The target was a carrier domain-containing protein from Myxococcus.

Target sequence: MTGDPTFEEKVIAMIAQAVPRRFRKAAITPELSLRKDLGIDSLGVASLLFRLEETFGVALDELASDVDLGRLHTVRDAIDMSRRLVEQARAAGPRAESA

Starting nanobody (VHH), numbered sequentially like the target: QVQLVESGGGLVQAGGSLRLSCTASGRTDDIYIAAWFRQAPGKEREFLATVLLETGKTYYMDSVKGRFTISRDKGKNTVYLQMDSLKPEDTAVYYCTAEDPDDDGRYYWGQGTQVTVSS

Predicted starting complex, target first:
């Protein structure tokens, strides 16, 4: 089924945009290491927070400050973090206007 | 290519403050993100804070949130780290980094500047 990509598929597409050309894979799977397999180090993971806002149309504001980047090792970790942040941002309502 | 030079490190008493600077020279691609890391003896390099250069939006790790402030001066190609309420455990070499968006996400790193916080 191809109508709407799943949340996971959207995050993987987002991560693919951050992968350096020399690390590109035919497929990105959840078990791949962000650093070792995809060339995405701590700064690259921090940049994913800004990409997450653009991809899902949310404002993370203080939510991004609470992310423990040291725990993000795999694509699965990035998907889980993304899901938590997006759900929290949407549950908070229109806070972006007050920032 | 881009060269990053950190400055402002030194010896300071606990509770004191320092302001680190990171100045970029050479070229000038559209640097997207700058950040500060540190590495204490015997420990892995630790990410501290990042700033999106176009907008000034920032993100901080919990270990430094409320005590450190990252900022940038677009006109001077310079990023700052204001460090307040320093503790002995902040003793480390501090590194500035920047992302080159056009060459496969290659990251530039400075040589580091030593910060030593004494009791």
């Amino acid at each position: 089924m191809t109508g709407d990509p799943t949340f996971e598929e959207k995050v993987i597409a987002m991560i693919a945009q951050a992968v350096p050309r020399r690390f590109r894979k035919a497929a990105i799977t959840p078990e791949l290491s962000l650093r070792k397999d995809l060339g995405i180090d701590s700064l690259g993971v921090a940049s994913l927070l800004f990409r997450l806002e653009e991809t899902f149309g949310v404002a993370l504001d203080e939510l991004a400050s609470d992310v423990d980047l040291g725990r993000l090792h795999t694509v699965r970790d990035a998907i889980d973090m993304s899901r938590r942040l997006v759900e929290q941002a949407r549950a908070a309502g229109p806070r972006a206007e007050s920032a | 290519q881009v060269q990053l030079v950190e400055s402002g490190g030194g010896l300071v008493q606990a509770g004191g403050s320092l302001r680190l600077s990171c100045t970029a020279s050479g070229r000038t691609d559209d640097i997207y993100i700058a950040a500060w890391f540190r590495q204490a003896p015997g420990k892995e390099r630790e990410f501290l804070a990042t700033v999106l250069l176009e907008t000034g939006k920032t993100y901080y790790m919990d270990s430094v949130k409320g005590r450190f402030t990252i900022s940038r001066d677009k006109g001077k190609n310079t990023v700052y780290l204001q460090m307040d309420s320093l503790k002995p455990e902040d003793t480390a070499v501090y590194y500035c980094t920047a992302e080159d968006p056009d060459d496969d996400g290659r990251y530039y790193w400075g040589q580091g500047t030593q910060v030593t916080v004494s009791s």

All structures and outcomes described here come from computational prediction, and none was measured.

## Design 1: L52K

The CDR2 mutation L52K was predicted to bind far more tightly than the starting nanobody. Leu52 had rested against target Phe50. Lys52 kept that contact and added a salt bridge to target Glu54. Lysine probably suited the site because its hydrocarbon stem can lie along an aromatic ring while its charged tip reaches a nearby acid. Binder Tyr32 also gained a hydrogen bond to Glu54, and binder Tyr59 came against target Glu53. This became the best design so far.

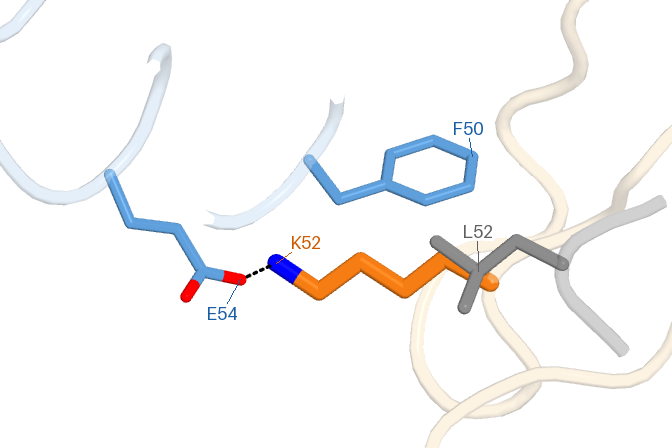
L52K with target Phe50 and Glu54, showing the old side chain in gray, the new one in orange and target residues in blue. The close-ups each come from a single predicted structure, whose polar contacts are dashed; the text goes by what most predictions agree on, which may be fewer bonds.

## Design 2: K57R/D104E

With K57R/D104E, predicted binding was weaker than for the best design so far. In CDR2, Arg57 preserved the lysine's contact with target Phe50 and salt bridge to Glu53, and also paired with target Asp61. However, binder Tyr59 lost its hydrogen bond to Glu53. In CDR3, Asp104 had formed a salt bridge with target Arg21, whereas the longer Glu104 lay against target Gln17, leaving binder Asp103 to pair with Arg21. The contacts did not clearly explain the decline, and neither mutation was kept.

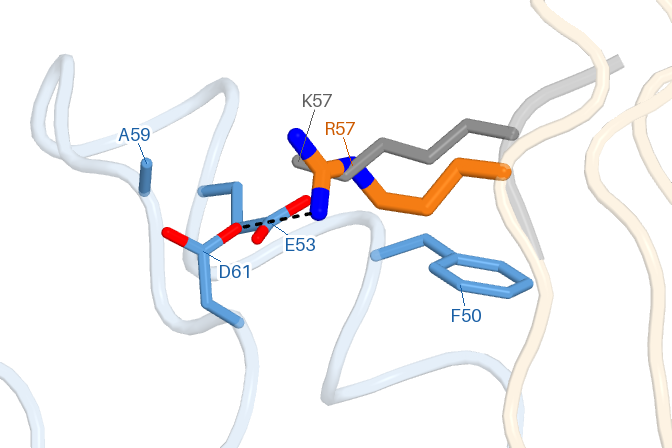
K57R with target Phe50, Glu53, Ala59 and Asp61.

## Design 3: K52N/D102E/D104Y

K52N/D102E/D104Y was predicted to bind more weakly than the best design so far. Asn52 still touched target Phe50 but, being short and neutral, could not keep the salt bridge to Glu54. Tyr104 gave up the salt bridge to target Arg21 and only brushed the target around Gln17 to Pro20 and Arg51. Position 102, previously without a steady contact, gained a hydrogen bond to Arg21 through its backbone. The lost charge pairs plausibly outweighed this gain, and all three mutations were dropped.

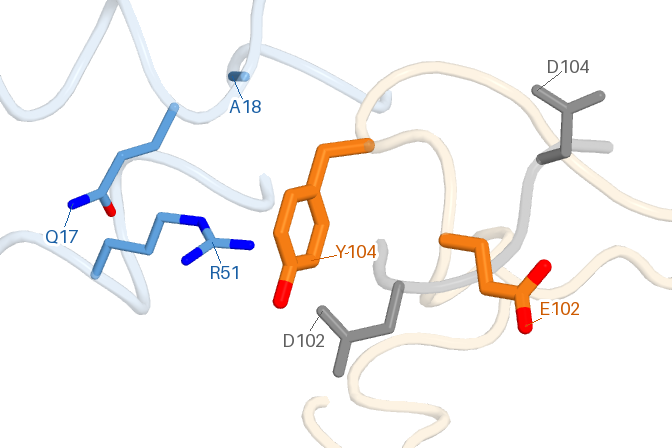
D104Y and D102E with target Gln17, Ala18 and Arg51, the old binder overlaid on the new pose.

## Design 4: Y32Q/Y59F

Replacing two tyrosines through Y32Q/Y59F weakened predicted binding relative to the best design so far. In CDR1, Tyr32 had lain against target Arg51 and Glu54 and hydrogen-bonded to the latter, while Gln32 found no lasting partner. Phe59, lacking a hydroxyl, lost the hydrogen bonds to target Glu53 and the Asp61 backbone and settled among target Leu49, Ala64 and Val67. Either change could have been responsible, and neither was retained.

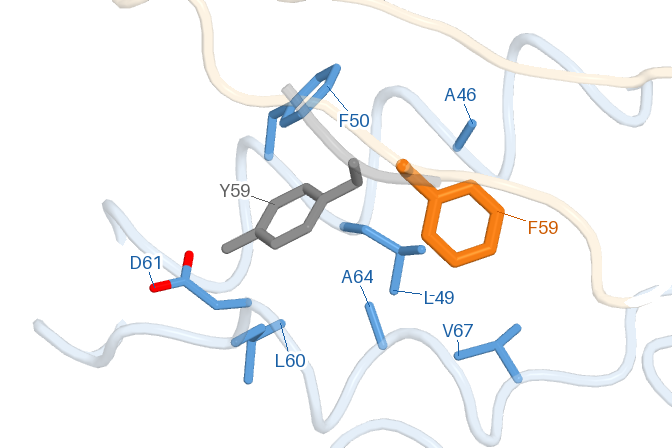
Y59F with target Ala46, Leu49, Phe50, Leu60, Asp61, Ala64 and Val67.

## Design 5: K57S/P101K/D104L

K57S/P101K/D104L was predicted to bind more tightly than the best design so far. Ser57 stayed against target Phe50 without the lysine's salt bridge to Glu53. Leu104 exchanged the salt bridge to target Arg21 for contacts with Ala18 and Arg51, whose methyl group and long stem can accommodate a nonpolar neighbor. Pro101 had only grazed Arg51, and Lys101 made no steady contact.

The binder also shifted on the target. Its Tyr32 gained hydrogen bonds to the backbone of target Phe50 and Arg51, its Ala35 met target Leu43, and its Tyr59 moved away from Phe50 and Glu53. A better overall fit may have compensated for the lost salt bridges, though no single mutation could be credited. All three were carried forward with L52K.

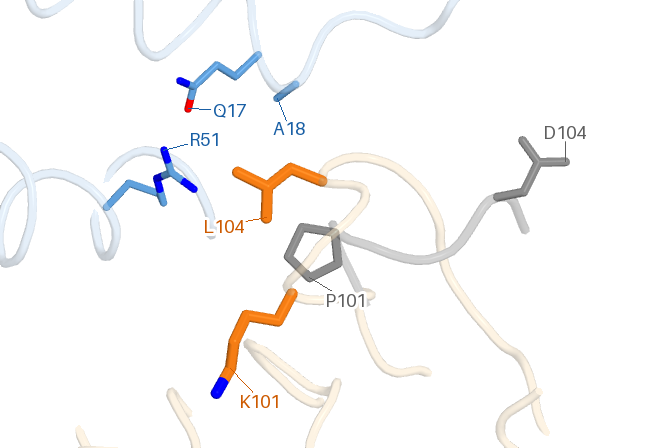
D104L and P101K with target Gln17, Ala18 and Arg51, the old binder overlaid on the new pose.

## Design 6: S57K/Y107G

Predicted binding became far weaker with S57K/Y107G. The restored Lys57 formed salt bridges with target Glu53 and Asp61, but glycine at CDR3 position 107 removed the ring that had covered target Leu43. The pose shifted, and binder Tyr32 lost its hydrogen bonds to the target backbone. Uncovering Leu43 may have been costly, as may lengthening residue 57. The best design so far remained design 5.

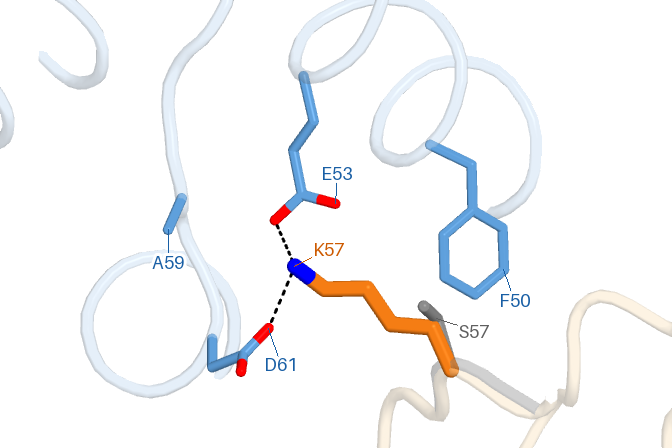
S57K with target Phe50, Glu53, Ala59 and Asp61, the old binder overlaid on the new pose.

## Design 7: Y32F/T58S/Y59D

Y32F/T58S/Y59D was predicted to bind far more weakly than design 5. The complex could not be modelled reliably, so only the old contacts offered clues. Phenylalanine at 32 lacked the hydroxyl that tyrosine offered for hydrogen bonding near target Glu54. Aspartate at 59 replaced a ring that had touched target Ala64, Ser65, Val67 and Leu69, while Thr58 had merely skimmed target Phe50. The tyrosine changes were the likelier causes, and the design was set aside.

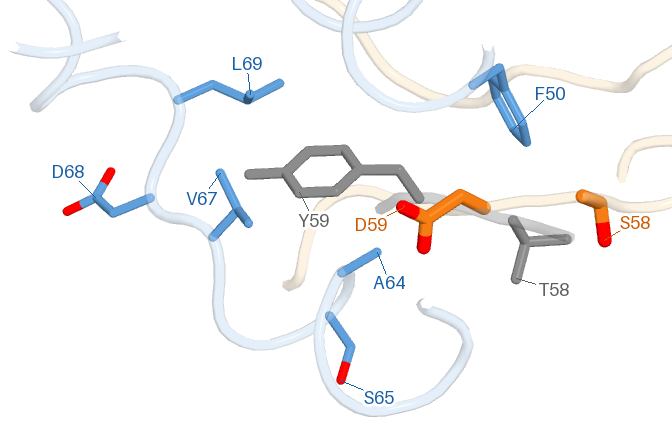
Y59D and T58S with target Phe50, Ala64, Ser65, Val67, Asp68 and Leu69.

## Design 8: Y32N

On its own, Y32N made predicted binding far weaker. Tyr32 had spanned target Phe50, Arg51 and Glu54, hydrogen-bonding to the backbone of the first two and to the glutamate. Asn32 managed only a faint contact with Arg51. Asparagine can form hydrogen bonds, but it apparently lacked the reach and broad surface needed along this helix, consistent with the earlier loss of contact by Gln32. Tyr32 stayed.

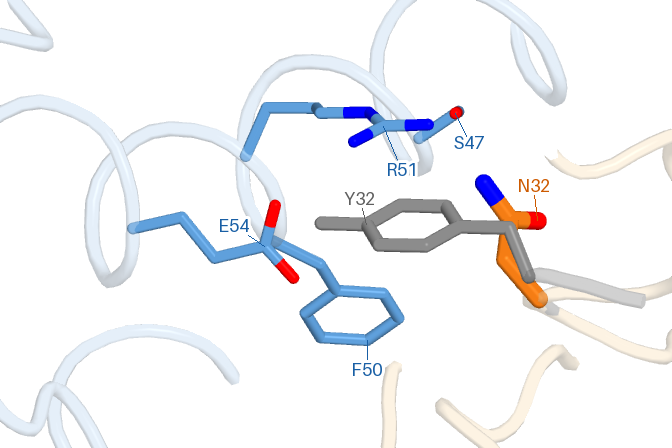
Y32N with target Ser47, Phe50, Arg51 and Glu54.

## Design 9: S57R/L104E

The S57R/L104E design was predicted to bind far more weakly than the best design so far. Arg57 reached beyond target Phe50 to pair with Glu53 and Asp61, but also approached the like charge of target Arg95. Glu104 lost the leucine's contacts with target Ala18 and Arg51 and only grazed the Gln17 to Arg24 stretch. As the pose shifted, binder Glu99 paired with Arg51, while binder Ala35 and Phe47 came away from target Leu43. The new salt bridges seemingly did not repay the lost nonpolar contacts, and both mutations were discarded.

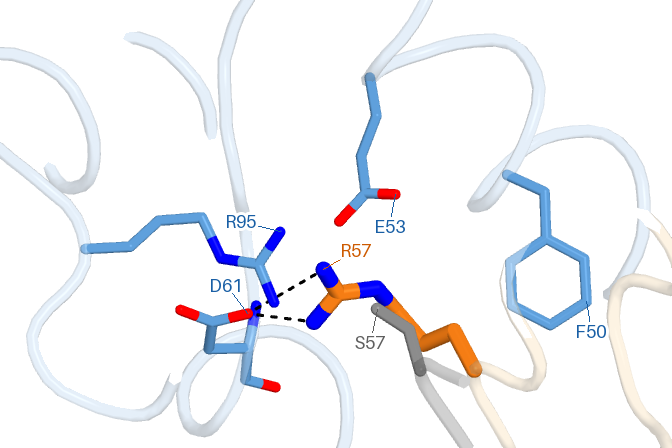
S57R with target Phe50, Glu53, Asp61 and Arg95.

## Design 10: S57R/Y59F

Combining S57R/Y59F gave far weaker predicted binding than design 5. Arg57 again paired with target Glu53 and Asp61. Phe59 occupied the nonpolar patch of target Leu49, Ala64, Val67 and Leu69 but could not make the tyrosine's hydrogen bond to the Val67 backbone. Binder Tyr32 and Lys52 also lost hydrogen bonds to the target backbone. The two mutations could not be separated, and neither was adopted.

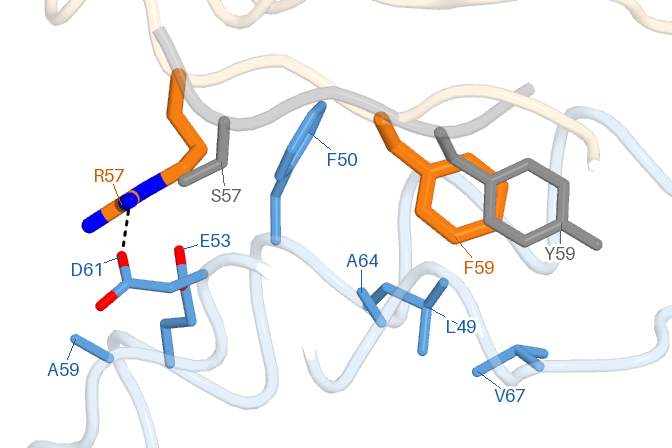
Y59F and S57R with target Leu49, Phe50, Glu53, Ala59, Asp61, Ala64 and Val67.

## Design 11: A35E/T97I/L104V

A35E/T97I/L104V was predicted to bind far more weakly, and its position on the target was uncertain. Binder Ala35 had sat against target Leu43, which Thr97 had lightly touched, so a glutamate and a bulkier isoleucine may have crowded that leucine or buried a charge beside it. Valine also shortened the side chain at 104 that had reached target Ala18 and Arg51. These explanations remained conjecture, and design 5 was kept.

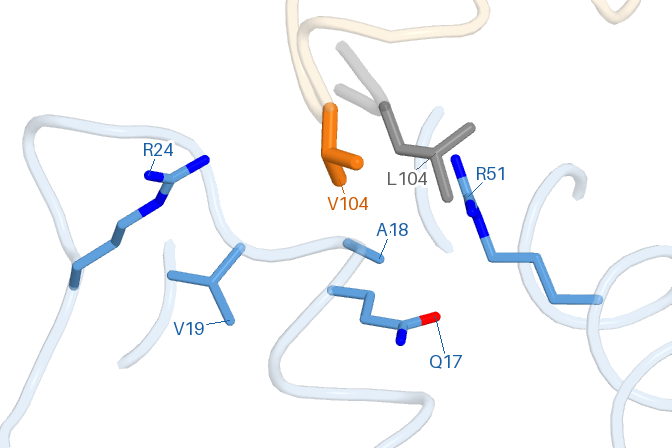
L104V with target Gln17, Ala18, Val19, Arg24 and Arg51.

## Design 12: Y32H/I33Y/Y107Q

For Y32H/I33Y/Y107Q, binding was predicted to be far weaker, with no dependable model of the complex. Histidine shortened the ring that had reached target Glu54. Tyrosine added bulk where Ile33 had fitted among target Leu43, Ser47 and Phe50, and glutamine replaced the aromatic cover over Leu43 with a polar group. Any of these could have disrupted the interface, and none was carried forward.

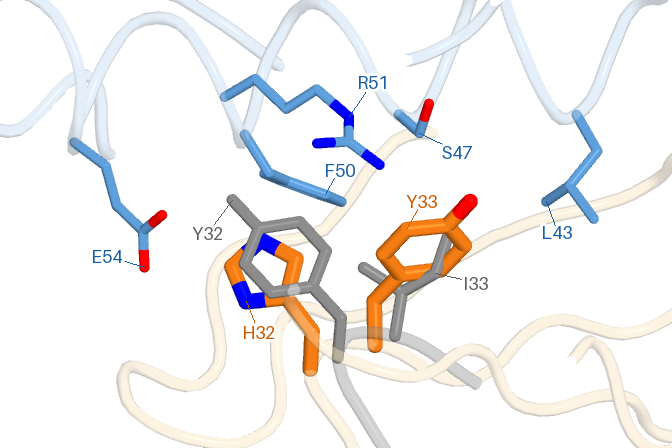
I33Y and Y32H with target Leu43, Ser47, Phe50, Arg51 and Glu54.

## Design 13: T50N/E99D

T50N/E99D was predicted to bind far more weakly than the best design so far and likewise yielded no trustworthy pose. In CDR2, Thr50 had touched target Phe50, and in CDR3, Glu99 had hydrogen-bonded to target Ser47. The more polar asparagine may have suited the aromatic ring poorly, while aspartate may have held its charge near nonpolar surface without reaching a partner. Both were dropped.

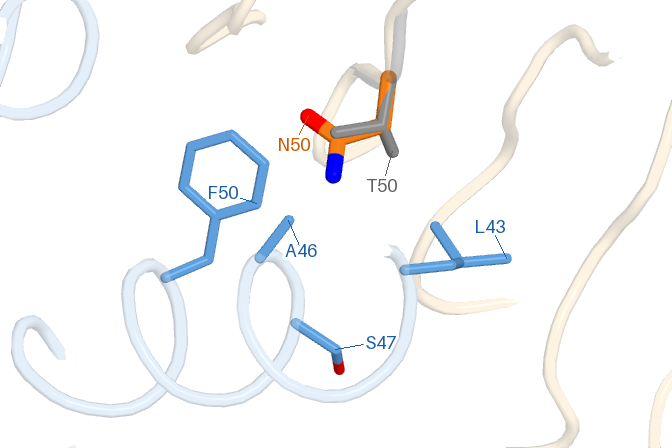
T50N with target Leu43, Ala46, Ser47 and Phe50, the variant overlaid on the earlier design's pose.

## Design 14: Y59D

The single mutation Y59D weakened predicted binding greatly and left the binder without a reliable placement. Tyr59 had covered target Ala64, Ser65, Val67 and Leu69 and hydrogen-bonded to the Val67 backbone. A short, charged aspartate was probably a poor match for this largely nonpolar patch, flanked by target Asp66 and Asp68. This mutation alone could therefore have accounted for the outcome of design 7. Tyr59 was retained.

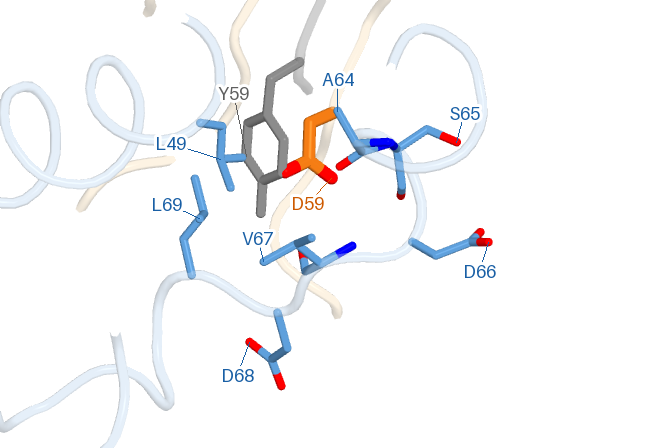
Y59D with target Leu49, Ala64, Ser65, Asp66, Val67, Asp68 and Leu69.

## Design 15: I33L/E99L

I33L/E99L was predicted to bind more tightly than design 5. Leu33 kept the isoleucine's contacts with target Ser47 and Phe50 but released Leu43. Leu99 gave up the glutamate's hydrogen bond to Ser47 and settled against Leu43 instead. Binder Tyr59 also reached target Leu49, and framework Met61 met target Ser42.

The gain came even though binder Tyr32 and Lys52 lost hydrogen bonds to the target backbone and binder Asp62 approached target Asp68. Replacing a charge with a nonpolar group beside Leu43 was a plausible reason, although the mutations were not tested separately. Together they became part of the best design so far.

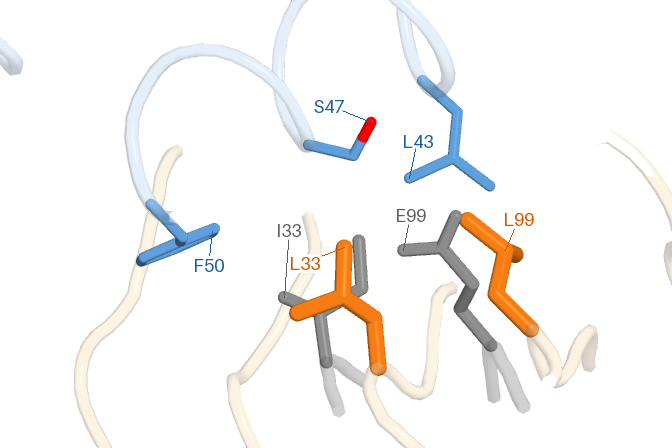
I33L and E99L with target Leu43, Ser47 and Phe50.

## Design 16: T58S

T58S left predicted binding about the same. Threonine and serine both made only glancing contact with target Phe50, suggesting that the extra methyl group contributed little. The mutation was not kept.

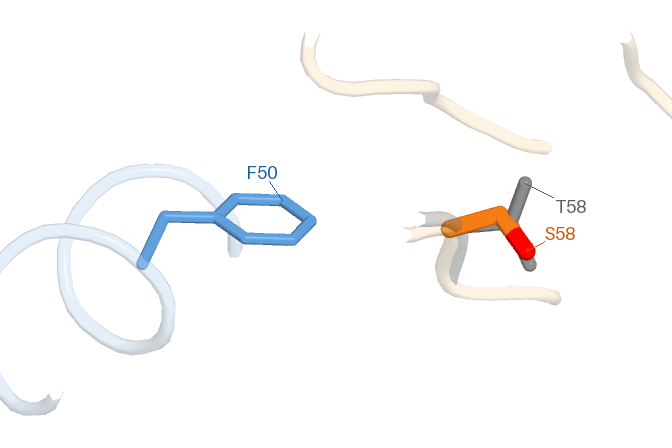
T58S with target Phe50.

## The best design and what the target favored

Design 15 was the best overall, carrying I33L/L52K/K57S/E99L/P101K/D104L. It had a confidently modelled interface and was predicted to bind far more tightly than the starting nanobody.

Final sequence: QVQLVESGGGLVQAGGSLRLSCTASGRTDDIYLAAWFRQAPGKEREFLATVKLETGSTYYMDSVKGRFTISRDKGKNTVYLQMDSLKPEDTAVYYCTALDKDDLGRYYWGQGTQVTVSS

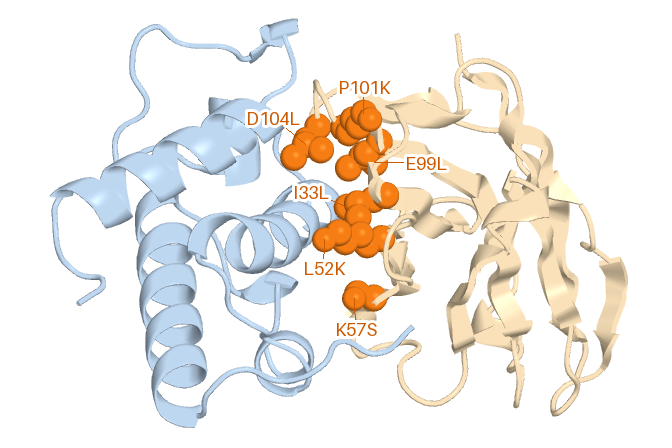
The whole final complex, with the target in pale blue, the binder in pale orange and side chains that differ from the start as orange spheres.

The predictions favored a largely nonpolar cover over target Leu43 and Phe50. Binder Ala35, Phe37, Phe47, Thr50, Leu99 and Tyr107 surrounded Leu43, while Leu33, Thr50, Lys52 and Ser57 met Phe50. At the edges, binder Leu104 lay against target Gln17, Ala18 and Arg51, and Asp103 paired with target Arg21 and Arg24.

The clearest preferences came from single mutations. Binder position 52 favored a long, positive side chain that could both touch Phe50 and pair with target Glu54. Position 32 favored tyrosine, lying against Arg51 and hydrogen-bonding to Glu54. Position 59 favored a tyrosine ring on the patch around target Leu49, Ala64 and Leu69, with a hydrogen bond to the Val67 backbone.

The predictions argued against replacing those tyrosines with small polar or acidic residues. Less certainly, because the evidence came from combined mutations, they disfavored adding charge or removing aromatic cover near target Leu43, and placing arginine at binder position 57 despite the salt bridges it formed.